The target is a DUF971 domain-containing protein from a Planctomycetota bacterium.

Target sequence: MSEERTRPTGLEKVDDATIAITWADGKRLLYPVDRLRAKCPCATCVDEMTGAVLVNYDDVRGTGFKKITPVGNYAFQILFSDGHDTGFFTYRRLRGLGEAWAENAEILKEPDSPPQT

Its binding site lies along an exposed β-strand and the largely hydrophobic surface beside it. The starting design is a 73-residue minibinder.

Starting sequence: SRRREAERYLRLIIRVLRSRGYEVLDARAQADPYVASFMAYFRDINTGEERFLYVAQKTAREAFRTFIRKIEQ

Co-folded model of the target and the binder:
């Protein structure tokens, strides 16, 4: 069911830089918090007139979270360690981000990548 | 009521957390006609490790059972 893809059943801290969301379809997706900060959809992070992204990832690299709060049945609000708290991440957006980031991680792990020594 | 049921389960969650050696820093319950959820921030009193757990299911009973299971992981 597509509704199950966008219904979170769990959220937990993996480490100081990463959270995990479990979805009703059983999928568990990982979210680097500073990537979430760079993808904040609020009006100070995205120009509402042009759609231009106003946040440079290099400026938010290493940002963590202080608190995560569910909002109604549709979003999580994240208070980031830099004090930014105007980002309401809808469950649909979080599902899309998590899948895209998982796919990119798999692509970057091409078979010829050298093993870590 | 669904709200009262969720609040009863929240009190049980807090008791279980404390019995397992956690200090409860914050805990909340939500309930509406289709979803019940629990959220807690808690700290292991022996190690100082802080944990965060949010669980949501169709009923408070299901969410409670899931929460308890995840505490033990």
């Amino acid at each position: 069911m597509s509704e199950e893809r966008t219904r979170p059943t769990g959220l937990e801290k993996v480490d100081d830089a990463t959270i995990a969301i479990t979805w009703a379809d059983g999928k568990r997706l990982l979210y680097p918090v500073d990537r979430l900060r760079a993808k904040c959809p609020c009006a100070t992070c995205v120009d509402e007139m042009t759609g231009a992204v106003l946040v440079n990832y290099d400026d938010v690299r290493g940002t963590g979270f202080k608190k995560i709060t569910p909002v109604g049945n549709y979003a999580f609000q994240i208070l980031f360690s830099d004090g930014h708290d105007t980002g309401f991440f809808t469950y649909r957006r979080l599902r899309g981000l998590g899948e895209a980031w998982a796919e990119n991680a798999e692509i970057l792990k091409e078979p010829d990548s050298p093993p870590q020594t | 009521s669904r709200r009262r049921e969720a609040e009863r389960y929240l009190r049980l969650i807090i008791r279980v957390l404390r019995s397992r050696g956690y200090e409860v820093l914050d805990a909340r319950a939500q309930a509406d006609p289709y979803v019940a959820s629990f959220m807690a921030y808690f700290r292991d009193i022996n190690t100082g490790e802080e944990r965060f757990l949010y669980v949501a299911q169709k009923t408070a009973r299901e969410a409670f059972r899931t929460f308890i299971r995840k505490i033990e992981q």

The binder's third strand pairs with the target strand running from Thr9 to Lys13, and its side chains reach toward target Ile68, Pro70 and Phe76. All structures and binding effects described here are computed, not measured. Each step modifies the incumbent, the best design so far.

## Step 1: F52I and Y54N

Both replacements fall in the binder's third strand. Phe52 rests against target Leu11, Glu12 and Ile68, while Tyr54 covers target Gly10, Leu11, Pro70 and Phe76. With both applied, predicted binding is greatly reduced, and the starting design stays. No reliable bound arrangement emerges. Lost aromatic packing is a plausible cause, though neither replacement is isolated.

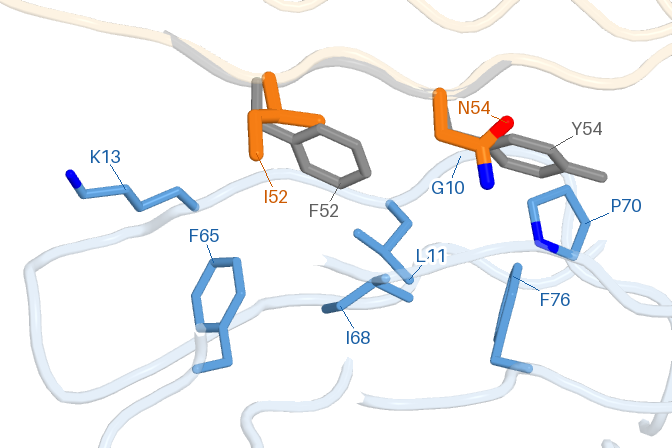
F52I and Y54N overlaid on the earlier pose near target Leu11, Ile68 and Phe76, with old side chains gray, new ones orange and target residues blue. Each close-up shows one of several predicted models, with close polar atoms joined by dashes; some don't hold up in repeat predictions, and the text doesn't count them.

## Step 2: D26E and F52W

Binder Asp26, in the first strand, grazes target Lys67, and Phe52 lies against target Leu11, Glu12 and Ile68. The variant shows reduced predicted binding and is set aside. Its placement on the target is uncertain. Tryptophan may be too bulky here, although D26E could contribute.

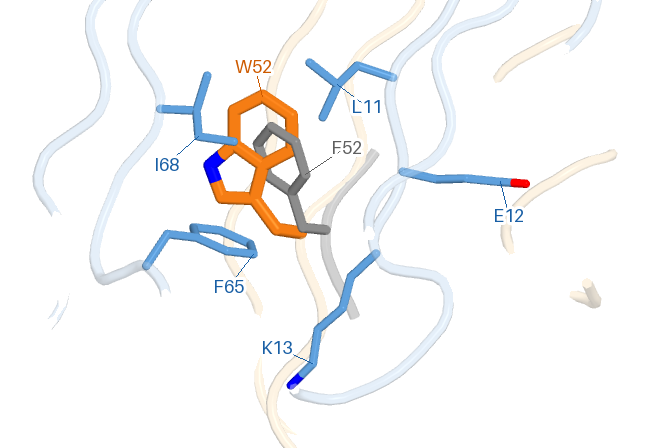
F52W beside target Leu11, Phe65 and Ile68.

## Step 3: Y54W

Binder Tyr54 covers target Gly10, Leu11, Pro70 and Phe76 and shares a backbone hydrogen bond with Leu11. In predicted binding, the advantage goes to the variant by a wide margin, making it the incumbent. Trp54 keeps those contacts and also reaches target Pro8. Glycine has no side chain, so the larger indole probably fills the space above Gly10 more completely. The gain comes despite binder Lys58 now lying near the similarly charged target Arg7.

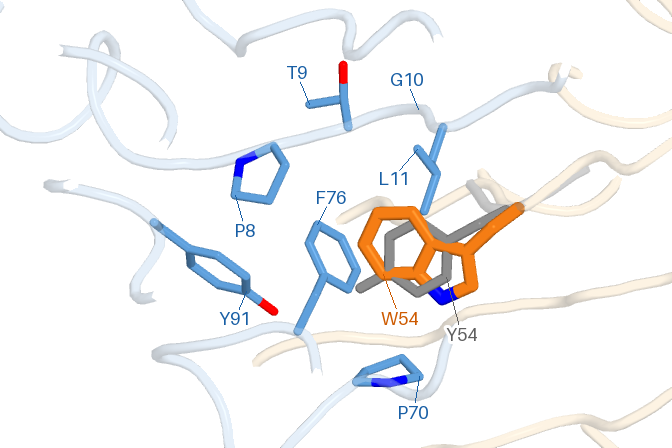
Y54W among target Pro8, Gly10, Leu11, Pro70 and Phe76.

## Step 4: Y9R and Y41D

Binder Tyr9, in the first helix, has no lasting target contact. Tyr41, in the second strand, hydrogen-bonds to the backbone of target Ile68. Predicted affinity increases, and both replacements are carried forward. Neither new residue engages the target steadily, and target Glu12 loses both its packing with binder Phe52 and its salt bridge with binder Lys70. The contacts do not explain the gain, and neither replacement can be credited alone.

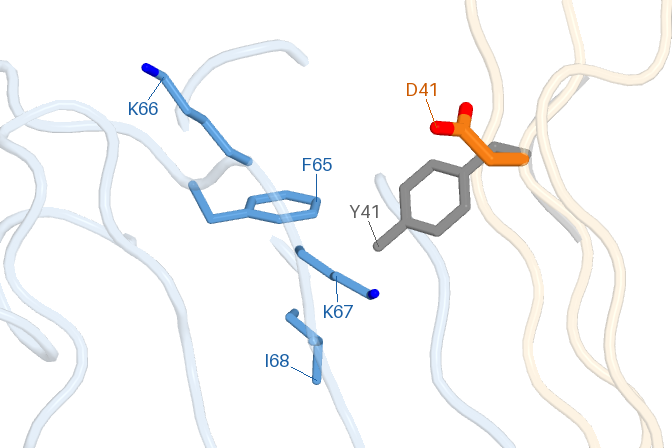
Y41D near target Lys66, Lys67 and Ile68.

## Step 5: E50D and A56R

In the binder's third strand, Glu50 and Ala56 make backbone hydrogen bonds to target Lys13 and Thr9, respectively. With these replacements, binding is expected to fall sharply, so the incumbent stays. Both bonds persist, and Arg56 adds packing against target Thr9 and a hydrogen bond to target Asn73. These additions do not account for the loss. A long, positive side chain may sit poorly near target Arg7, but E50D could share the blame.

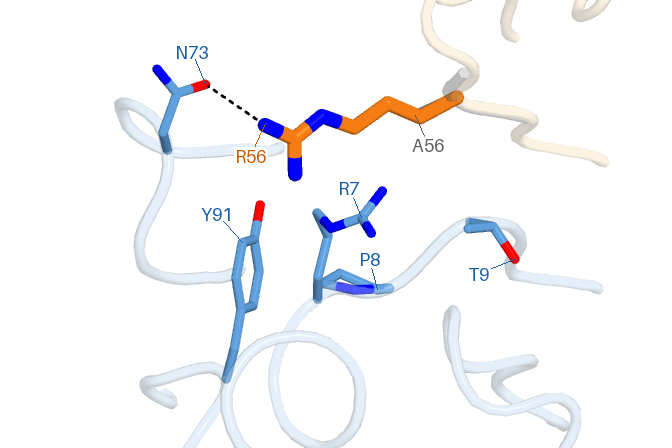
A56R near target Arg7, Thr9 and Asn73.

## Step 6: W54F and V55I

Binder Trp54 spans target Pro8, Gly10, Leu11, Pro70 and Phe76, while its neighbour Val55 only brushes target Thr9 and Gly10. The variant shows much weaker computed binding and is dropped. Ile55 remains peripheral, and Phe54 no longer reaches Pro8. Given step 3, the smaller ring is the likelier cause.

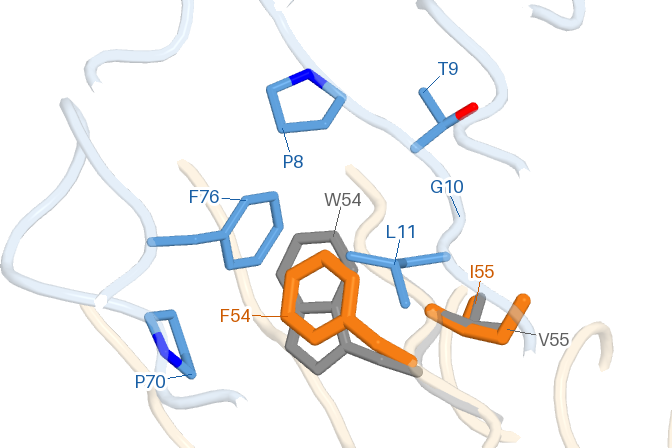
W54F and V55I beside target Pro8, Thr9, Gly10 and Phe76.

## Step 7: Q30F

Binder Gln30, in the first strand, lightly touches target Pro70. The predicted result against the incumbent is a tie, and Gln30 stays. Phe30 only skims target Asn73, so the ring probably buries too little surface to matter.

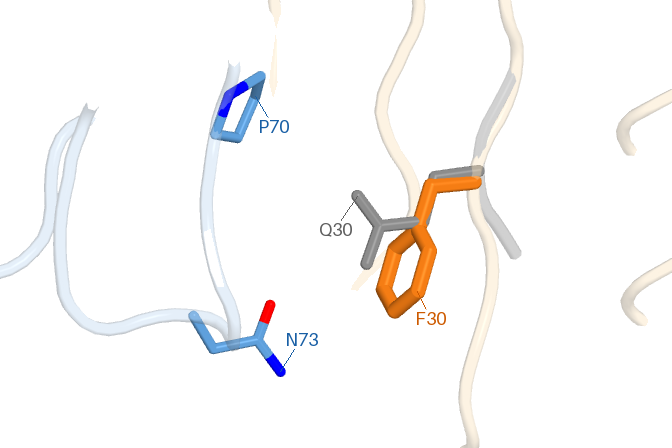
Q30F near target Pro70 and Asn73.

## Step 8: F52L

Binder Phe52 sits against target Leu11 and Ile68, with its backbone bonded to that of target Lys13. Modelled affinity increases, and the variant becomes the incumbent. Leu52 retains these contacts and adds target Phe65, suggesting that a branched aliphatic side chain fits this hydrophobic patch better than a flat ring. Elsewhere, binder Asp26 gains a salt bridge with target Lys67, and Trp54 gains contact with target Thr9.

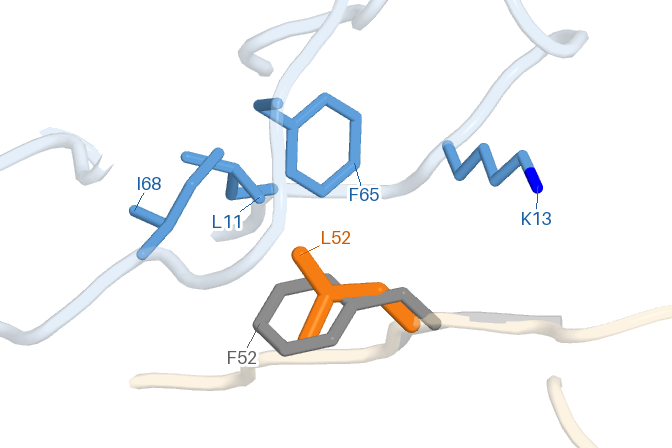
F52L among target Leu11, Lys13, Phe65 and Ile68.

## Step 9: A56F

Binder Ala56 meets target Thr9 through a backbone hydrogen bond. With A56F applied, predicted binding is greatly reduced, and alanine is kept. Phe56 presses against target Pro8, Thr9 and Phe76, but binder Trp54 trades Pro8 for target Ile68 and Thr69. Binder Leu52 also loses Ile68, and Glu50 loses its bond to target Lys13. The new ring appears to compete with Trp54 for space, disturbing the whole strand.

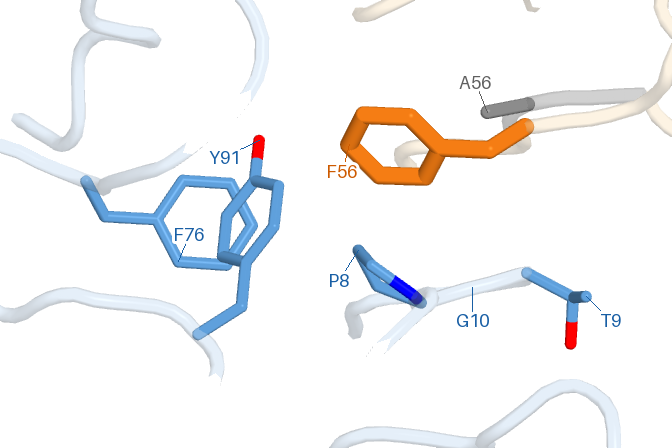
A56F beside target Pro8, Thr9 and Phe76.

## Step 10: Q30E and L52R

Binder Gln30 grazes target Pro70 and Gly72, while Leu52 nestles among target Leu11, Phe65 and Ile68. The variant shows far weaker predicted binding and is discarded. No dependable pose is found. The cost of burying arginine's charge in a hydrophobic patch is a likely reason, though Q30E is not tested separately.

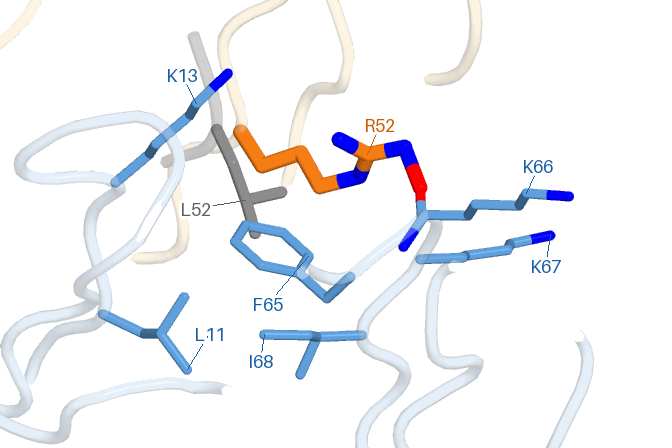
L52R near target Leu11, Phe65 and Ile68.

## Step 11: L53A and A56Y

On the binder's third strand, Leu53 has marginal contact with target Leu11 and Glu12, and Ala56 pairs with target Thr9. The computed comparison strongly favors the incumbent, which stays. Tyr56 lies against target Arg7, Pro8 and Thr9, while binder Trp54 loses Thr9 and Ala53 just brushes Leu11. Crowding at position 56 would agree with step 9, although shortening Leu53 may also matter.

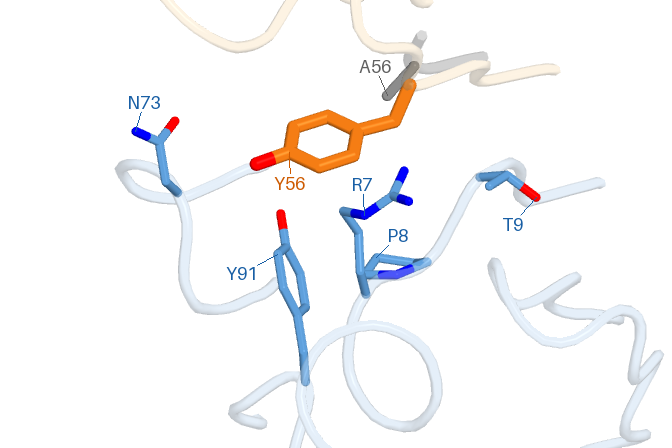
A56Y beside target Arg7, Pro8 and Thr9.

## Step 12: D41E

Binder Asp41 makes only glancing contact with target Lys66. Predicted affinity is maintained, and the replacement is not adopted. The longer Glu41 forms a salt bridge with target Lys67, whose benefit may be offset by the cost of shedding water and ordering flexible side chains.

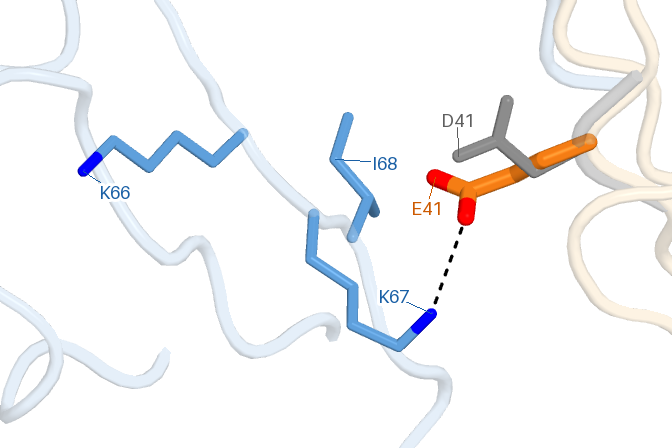
D41E near target Lys66 and Lys67.

## Step 13: D26V

Binder Asp26 forms a salt bridge with target Lys67. With D26V applied, binding is expected to stay about level, and the incumbent is retained. Val26 has no persistent target contact, which suggests that the bridge contributes little.

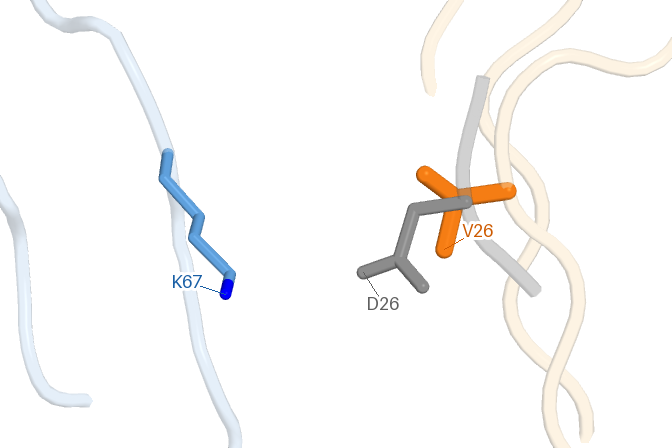
D26V near target Lys67.

## Step 14: W54S

Binder Trp54 covers target Pro8 through Leu11, along with Pro70 and Phe76. The variant shows a large drop in predicted binding and is rejected. It cannot be placed on the target with confidence. Serine could still pair through its backbone, so the loss probably reflects the missing indole surface.

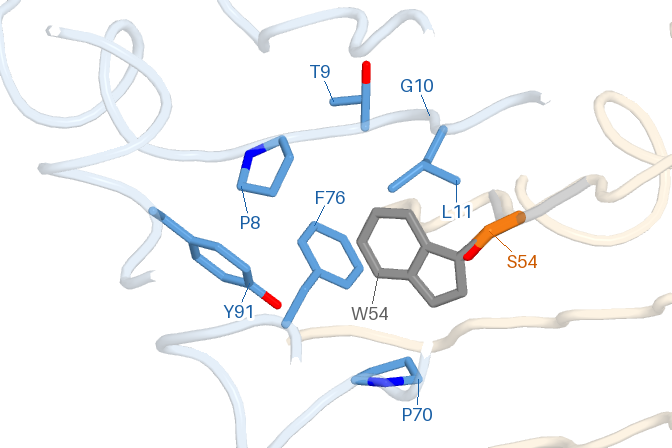
W54S overlaid on the earlier pose among target Pro8, Gly10, Pro70 and Phe76.

## Step 15: D26W

Binder Asp26, the salt-bridge partner of target Lys67, is replaced with a large aromatic residue. Predicted binding ties with the incumbent, so Asp26 stays. Trp26 leans against Lys67, and binder Arg28 no longer sits close to that like charge. This peripheral position seems to tolerate very different side chains.

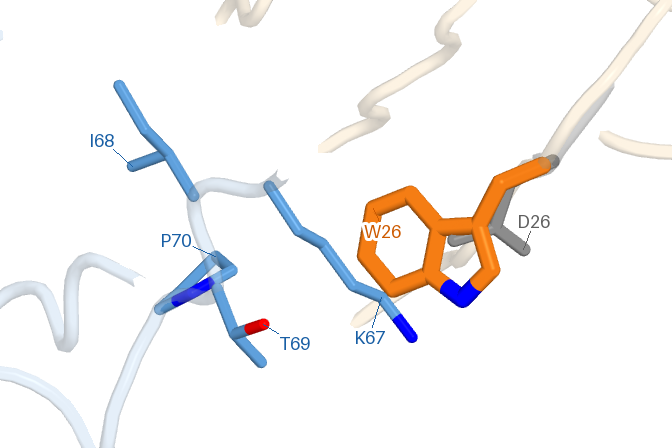
D26W near target Lys67, Ile68 and Thr69.

## Step 16: E50R and Q57S

Binder Glu50 makes a backbone hydrogen bond to target Lys13, and Gln57, further along the same strand, skims target Thr9. Computed affinity is essentially unchanged, and neither replacement is kept. Arg50 preserves the bond and adds another to the backbone of target Lys66, while Ser57 has no stable contact. The charge reversal is probably tolerated because the original bond needs no particular side chain.

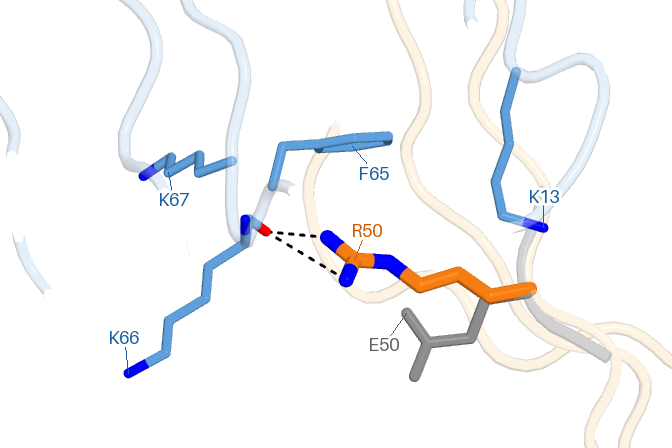
E50R beside target Lys13 and Lys66.

## Step 17: R28L and L52Y

Binder Arg28, in the first strand, lies near the positive charge of target Lys67, and Leu52 contacts target Leu11, Phe65 and Ile68. With both replacements applied, predicted binding is reduced, and the incumbent stands. Leu28 only grazes target Thr69. Tyr52 keeps Leu11 and Phe65 but packs against Lys67 instead of Ile68, to whose backbone it now hydrogen-bonds. The larger, more polar side chain may fit less well, although R28L could contribute.

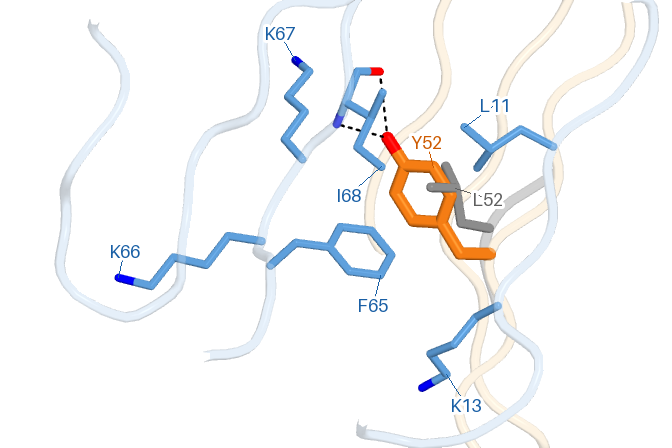
L52Y among target Leu11, Phe65, Lys67 and Ile68.

## The resulting design

The best design comes from step 8 and carries Y9R, Y41D, F52L and Y54W. It is predicted to bind far better than the start, with a confidently modelled interface.

Final sequence: SRRREAERRLRLIIRVLRSRGYEVLDARAQADPYVASFMADFRDINTGEERLLWVAQKTAREAFRTFIRKIEQ

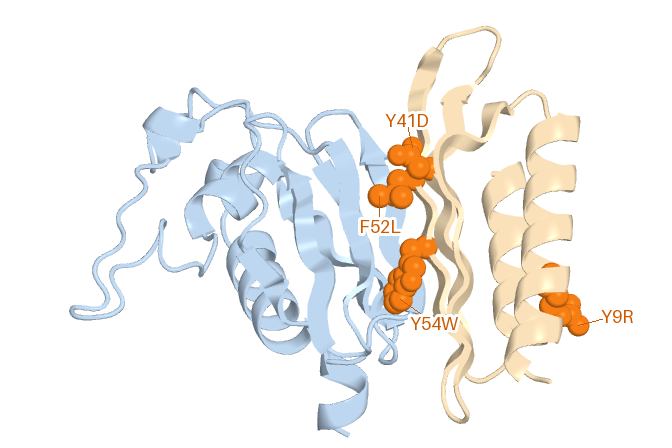
The final complex, with the target pale blue, the binder pale orange and the side chains that differ from the start as orange spheres.

The predictions favor a binder strand whose backbone pairs with target Lys13, Leu11 and Thr9 through positions 52, 54 and 56. Position 54 does best with tryptophan, broad enough to span target Pro8, Pro70 and Phe76. Position 52 does best with leucine, against target Leu11, Phe65 and Ile68. Position 56 does best as alanine, apparently leaving room for Trp54. Binder Arg9 and Asp41 are favored as a pair, for reasons the contacts leave open.

Replacements at binder positions 26 and 30, and salt bridges to target Lys67, offer no predicted gain. The predictions argue against a smaller side chain at 54, bulk at 56 even when it adds contacts, and, less certainly, large or charged residues at 52.